# Tuning a minibinder against STN1

The starting design is a 91-residue, four-helix minibinder that sits across the N-terminal helix and main body of the CST complex subunit STN1 from Pentapetalae.

Target sequence: MIAKASYLIISFSLWLYITISHQHHSQQRNKEGFNFNINVTQKMQNNTLHNTHVKLLAFDLLSLTQTSPDSFSRRGIPLSRAELLGTVTLRDLNPNRFLRFAIDDGTACVPCILWLNHLTSPYLARRRSPQDVRLIADAAARAAALVKVGVVARVRGRVSRYRGKVQITVSDVVVERDPNAEVFHWIECVYLARKCYNVLPTPPRPHSSFLVSG

Starting binder: DDEEKAYKDFKEFYKEYKDELKGMSPEEQLKFLMFKGVEKEGEYLKKIHPNFDPKRFEKFMNEKVKKFNPELHPEVLEDIKKVEKEIEEED

Binder helices 1, 2 and 4 meet the target's N-terminal helix around its Phe12 and Trp15. Helix 3 covers the stretch from target Asp104 to Thr107, while helices 2 and 3 and the following loop reach the target helix carrying Phe184, Trp186 and Arg194.

All structures and binding outcomes here are computed predictions, not measurements. Each variant changes binder residues in the incumbent, the best design so far, and is compared with it.

## 1. His49→Ile + Glu75→Leu

Loop residue His49 rests against target Phe59, and Glu75 in helix 4 against target Gln23. Predicted affinity holds about level, so the starting design stays. Both new side chains keep the same partners, suggesting that extra hydrophobicity here adds little.

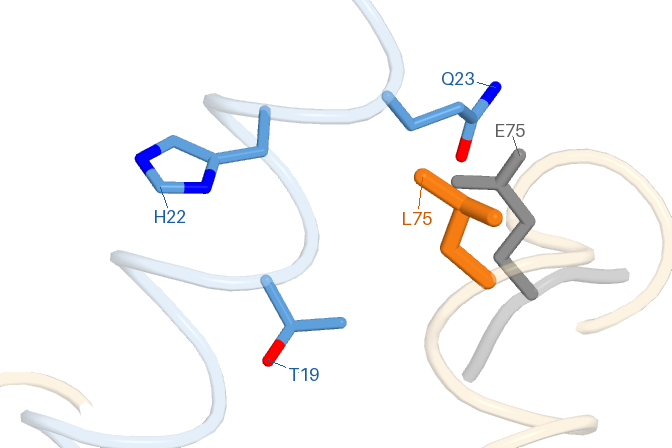
Glu75→Leu beside target Thr19, His22 and Gln23, with the old side chain gray, the new one orange and target residues blue. Throughout, dashed lines are the polar contacts of just the one model drawn; the text goes by what most predictions agree on, which may be fewer bonds.

## 2. Phe68→Ser + His73→Leu

In the loop before helix 4, Phe68 covers target Asn180, Val183 and Phe184. His73 touches target Ile20 and Phe184 and hydrogen-bonds to target Gln23 and Asn180. The pair is predicted to weaken binding.

Ser68 only grazes the target, and Leu73 reaches target Gln23 and Phe184 without the hydrogen bonds. Uncovering a hydrophobic patch is a likely cost, though the two effects cannot be separated.

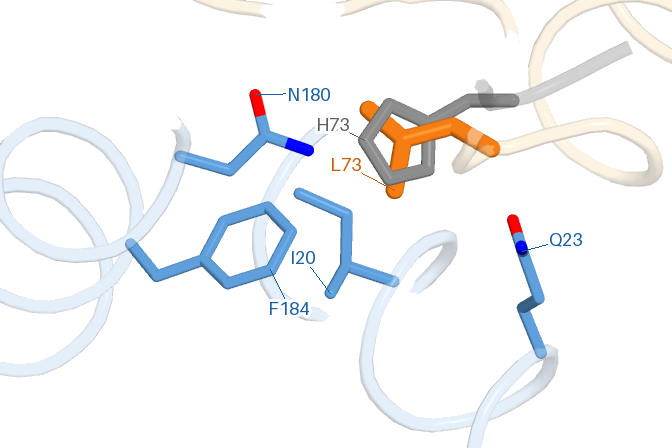
His73→Leu among target Ile20, Gln23, Asn180 and Phe184.

## 3. Val38→Ile + Phe57→Pro

Val38 in helix 2 and Phe57 in helix 3 both contact target Trp186, and Phe57 also lies over target Gly106 and Thr107. This variant is a poorer predicted binder.

The binder shifts, with Ile38 meeting target Trp15 and Pro57 keeping only target Thr107. Proline removes both a broad ring and a backbone NH, so it may disturb the helix as well as the packing.

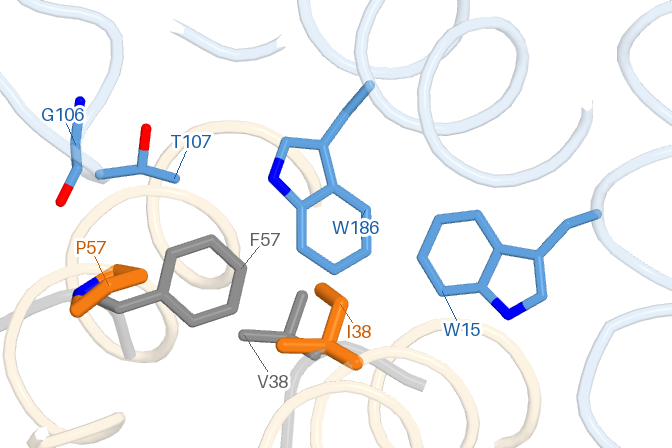
Val38→Ile + Phe57→Pro with target Trp15, Gly106, Thr107 and Trp186.

## 4. Glu41→Pro + Arg56→Ala + Glu75→Ala

Glu41 in helix 2 touches target Val190 and forms a salt bridge with target Arg194. Arg56 in helix 3 pairs with target Asp104 and hydrogen-bonds to the target Gly106 backbone, while Glu75 meets target Gln23. Predicted affinity falls sharply.

The binder cannot be placed reliably, so its new contacts are unknown. Removing two salt bridges while putting proline inside a helix is a plausible cause.

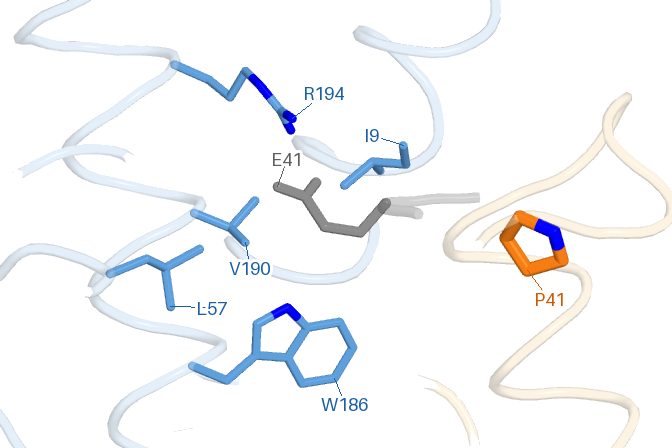
Glu41→Pro, overlaid on the earlier design's pose, near target Trp186, Val190 and Arg194.

## 5. Arg56→Tyr + Val76→Met + Asp79→Gln

Arg56 holds the salt bridge to target Asp104. In helix 4, Val76 contacts target Trp15, Leu16, Thr19 and Ile20, and Asp79 lies against the same tryptophan. Predicted affinity rises, and this becomes the incumbent.

Tyr56 hydrogen-bonds to target Asp104 and lies against target Gly106. Met76 spans target Leu16, Ile20 and Phe184, and Gln79 stays on target Trp15. Binder Asp2 also gains a salt bridge to target Lys195. Longer nonpolar reach and a neutral neighbor for the tryptophan may help, but no change is tested alone.

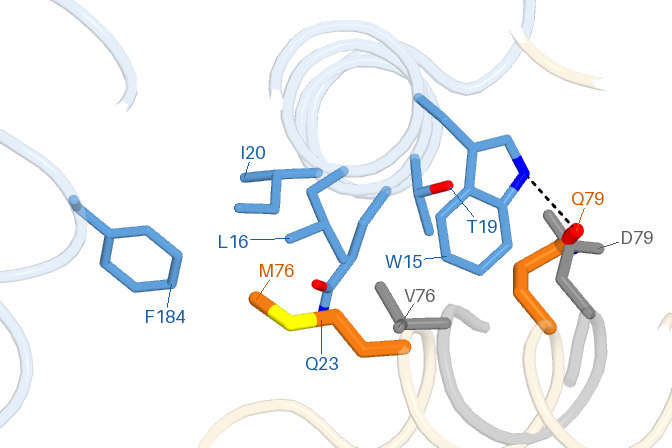
Val76→Met + Asp79→Gln with target Trp15, Leu16, Thr19, Ile20 and Phe184.

## 6. Met34→Leu + His73→Asn

Met34 in helix 2 sits between target Phe12 and Val183. His73 hydrogen-bonds to target Asn180 and touches target Phe184. The result is a better predicted binder, and both changes are carried forward.

Leu34 keeps both partners, Asn73 makes only glancing contact, and binder Glu75 picks up target His22. The less flexible leucine may suit this site, but the contacts do not clearly explain the gain.

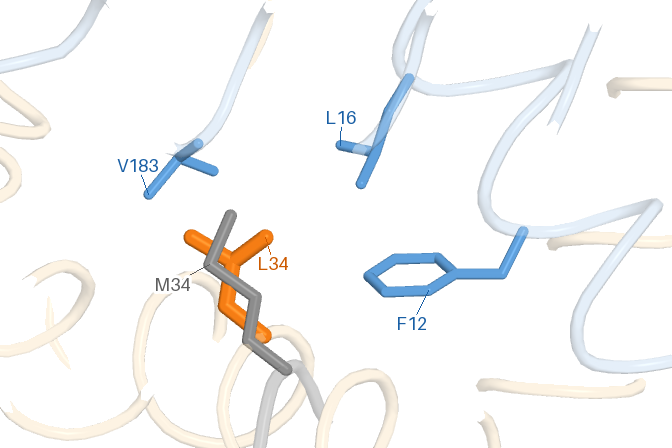
Met34→Leu beside target Phe12, Leu16 and Val183.

## 7. Phe57→Tyr + Asn69→Lys

Phe57 lies over target Gly106, Thr107 and Trp186, and loop residue Asn69 makes a backbone hydrogen bond to target Asn180. Predicted binding is essentially unchanged, and the incumbent stays.

Tyr57 keeps the first two contacts and hydrogen-bonds to the tryptophan, while Lys69 preserves the backbone bond. The ring and the backbone probably do much the same work as before.

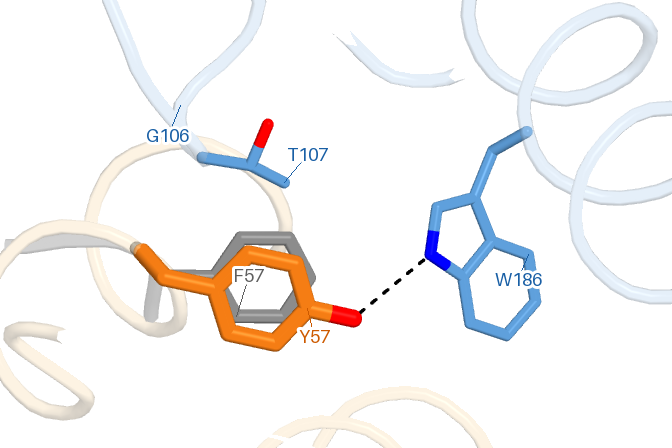
Phe57→Tyr with target Gly106, Thr107 and Trp186.

## 8. Asp9→Asn + Glu41→Ile + Phe57→Arg

Asp9 in helix 1 hydrogen-bonds to target Ser11. Glu41 pairs with target Arg194 and, like Phe57, touches target Trp186. Together the changes are predicted to weaken binding greatly.

Asn9 bonds to target Tyr7 and Ser11, Ile41 contacts target Val190, and Arg57 pairs with target Asp104, against which binder Tyr56 no longer packs. These new bonds apparently cannot offset losing the original salt bridge and two contacts with the tryptophan.

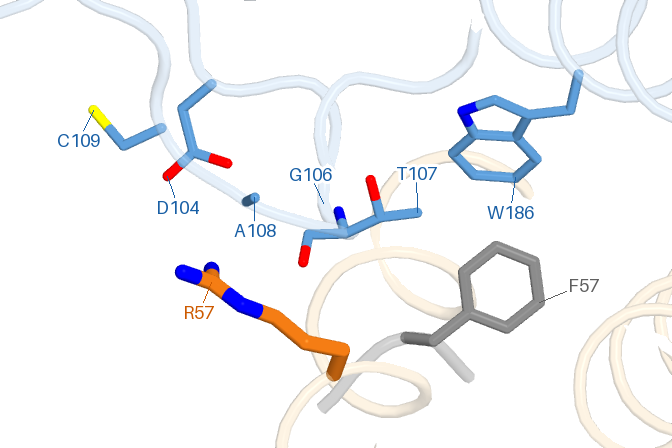
Phe57→Arg near target Asp104, Gly106, Thr107, Ala108 and Trp186.

## 9. Phe10→Leu + Val38→Ala

Phe10 in helix 1 nestles against target Phe12 and Trp15, and Val38 against target Trp186. Predicted affinity falls. Both replacements keep their partners, so the contacts alone give no explanation, though smaller side chains may fill these aromatic sites less snugly.

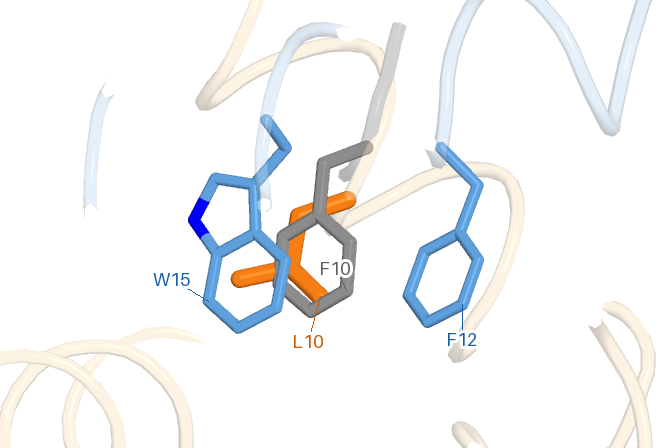
Phe10→Leu beside target Phe12 and Trp15.

## 10. Phe10→Tyr + Glu41→Arg + Lys67→Met

Phe10 contacts target Phe12 and Trp15, Glu41 engages target Trp186 and Arg194, and Lys67 in helix 3 brushes target Pro179 and Asn180. This combination is a poorer predicted binder.

Tyr10 and Met67 sit much as their predecessors do, but Arg41 loses both partners and only skims the surface. Swapping a salt bridge for a like charge near target Arg194 is a likely contributor.

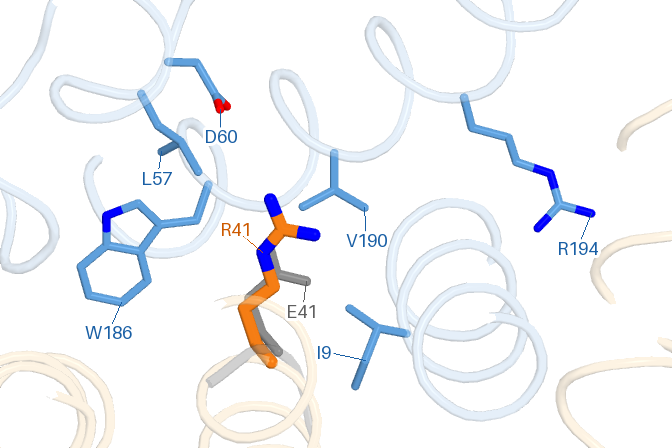
Glu41→Arg among target Ile9, Leu57, Trp186, Val190 and Arg194.

## 11. Phe10→Glu + Tyr56→Arg + Met76→Tyr

Phe10 meets target Phe12 and Trp15, Tyr56 bonds to target Asp104, and Met76 lies along target Leu16, Thr19 and Ile20. The trio is predicted to weaken binding.

The pose shifts: Glu10 finds no stable partner, helix 1 sheds other contacts, and Tyr76 moves to target His22 and Phe184. Arg56 regains its original bonds. Poorer hydrophobic packing along the target's N-terminal helix probably contributes.

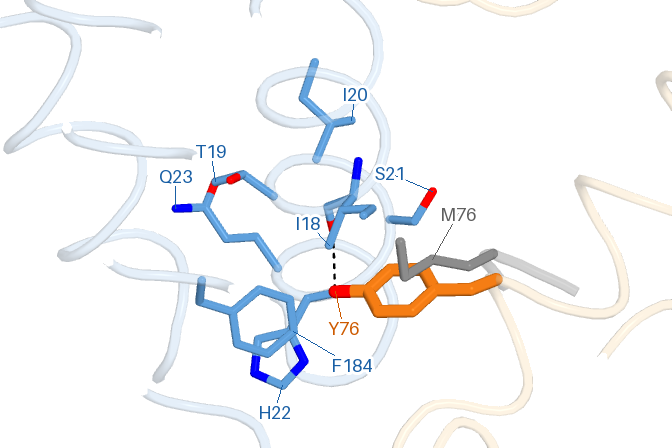
Met76→Tyr with target Thr19, Ile20, His22 and Phe184.

## 12. Gly37→Phe + Phe57→Tyr

Gly37 in helix 2 scarcely reaches target Phe12 and Trp186, while Phe57 covers target Gly106, Thr107 and Trp186. With both changed, predicted affinity falls.

Phe37 contacts target Ile9, Phe12, Ser13, Trp186 and Val190, and Tyr57 bonds to the tryptophan but leaves target Gly106. Since variant 7 tolerates Tyr57, suspicion falls on Phe37, whose ring may crowd the interface despite its added contacts.

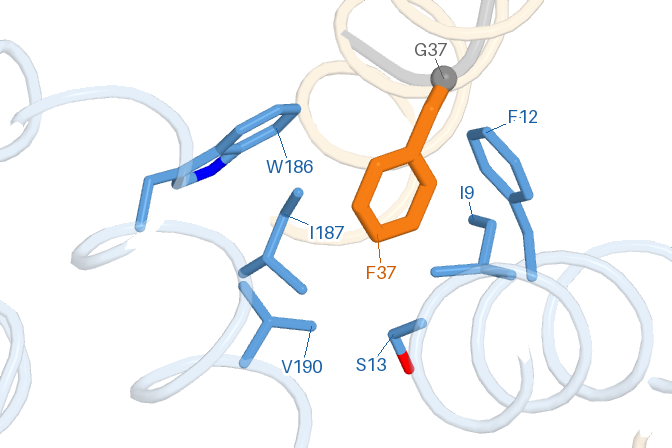
Gly37→Phe among target Ile9, Phe12, Ser13, Trp186 and Val190.

## 13. Phe13→Ile + Glu41→Met

Phe13 in helix 1 touches target Phe12, and Glu41 holds target Trp186 and Arg194. Predicted affinity stays about the same, so neither change is kept.

The binder repositions, placing Ile13 on target Leu16 and Tyr17, and Met41 on target Thr19, Trp186 and Val190. New packing may compensate for the missing salt bridge in this different pose.

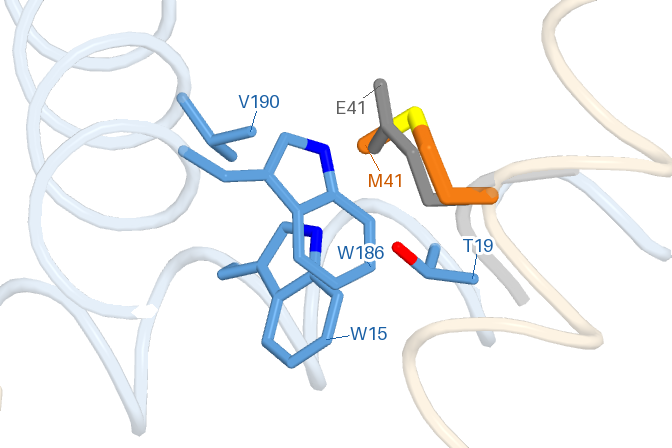
Glu41→Met, with the old binder overlaid on the new pose, near target Trp15, Thr19, Trp186 and Val190.

## 14. Asp2→Glu + Pro74→Asp

Asp2 in helix 1 pairs with target Lys195, and Pro74 at the start of helix 4 grazes target Gln23. The variant is a comparable predicted binder, leaving the incumbent in place.

Glu2 keeps the salt bridge and adds target Leu14, while Asp74 remains peripheral. The conserved charge pairing probably explains why little changes.

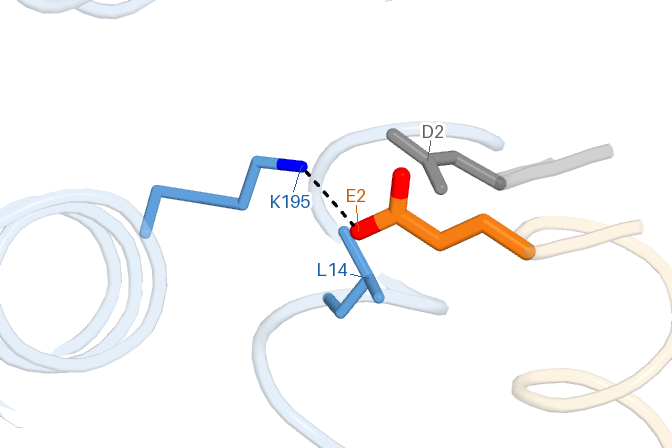
Asp2→Glu beside target Leu14 and Lys195.

## 15. Ala6→Glu + Lys64→Tyr

Ala6 in helix 1 tucks against target Leu14 and Trp15, and Lys64 in helix 3 forms a salt bridge with target Glu182. These changes are predicted to weaken binding.

Glu6 pairs with target Lys195 but leaves the tryptophan. Tyr64 hydrogen-bonds to target Thr87 and still touches the glutamate, now without a complementary charge. The new polar contacts seem worth less than those they replace.

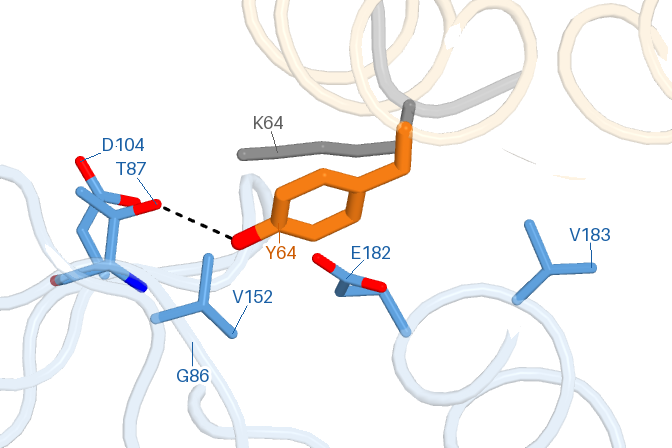
Lys64→Tyr near target Thr87, Val152 and Glu182.

## What STN1 wants from a binder

The best design is variant 6, a far better predicted binder than the start, with a confidently modelled interface. It carries Met34→Leu + Arg56→Tyr + His73→Asn + Val76→Met + Asp79→Gln.

Final binder: DDEEKAYKDFKEFYKEYKDELKGMSPEEQLKFLLFKGVEKEGEYLKKIHPNFDPKYFEKFMNEKVKKFNPELNPEMLEQIKKVEKEIEEED

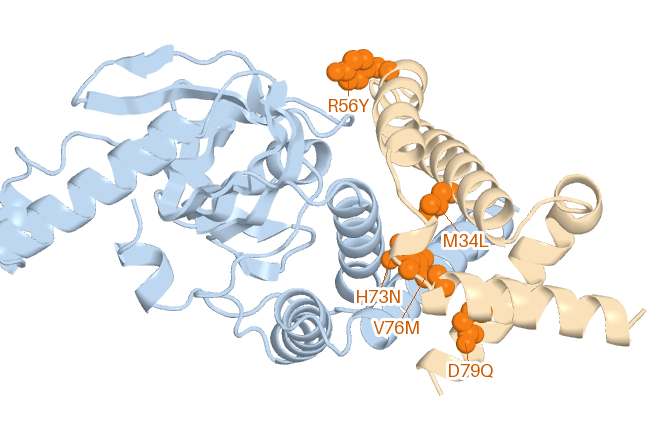
The final complex, with the target pale blue, the binder pale orange and side chains that differ from the start as orange spheres.

The predictions favor well-fitted hydrophobic cover for the target's N-terminal helix, supplied by binder Ala6, Phe10, Leu34 and Met76, with neutral Gln79 beside target Trp15. On the target's body, they favor nonpolar binder Val38 and Met61 around target Trp186, an aromatic ring at binder position 57, and binder Phe68 over target Val183 and Phe184.

Around that core, the favored design matches binder Tyr56 with target Asp104, and binder Asp2, Glu41 and Lys64 with target Lys195, Arg194 and Glu182, respectively. Methionine at position 41 is tolerated in a variant with a shifted pose.

Because changes come in groups, advice on single positions is an inference. Still, the predictions argue against proline within binder helices 2 and 3, charge at positions 6, 10 and 57, charge reversal at 41, bulk at 37, and shrinking the side chains at 10, 38 and 68.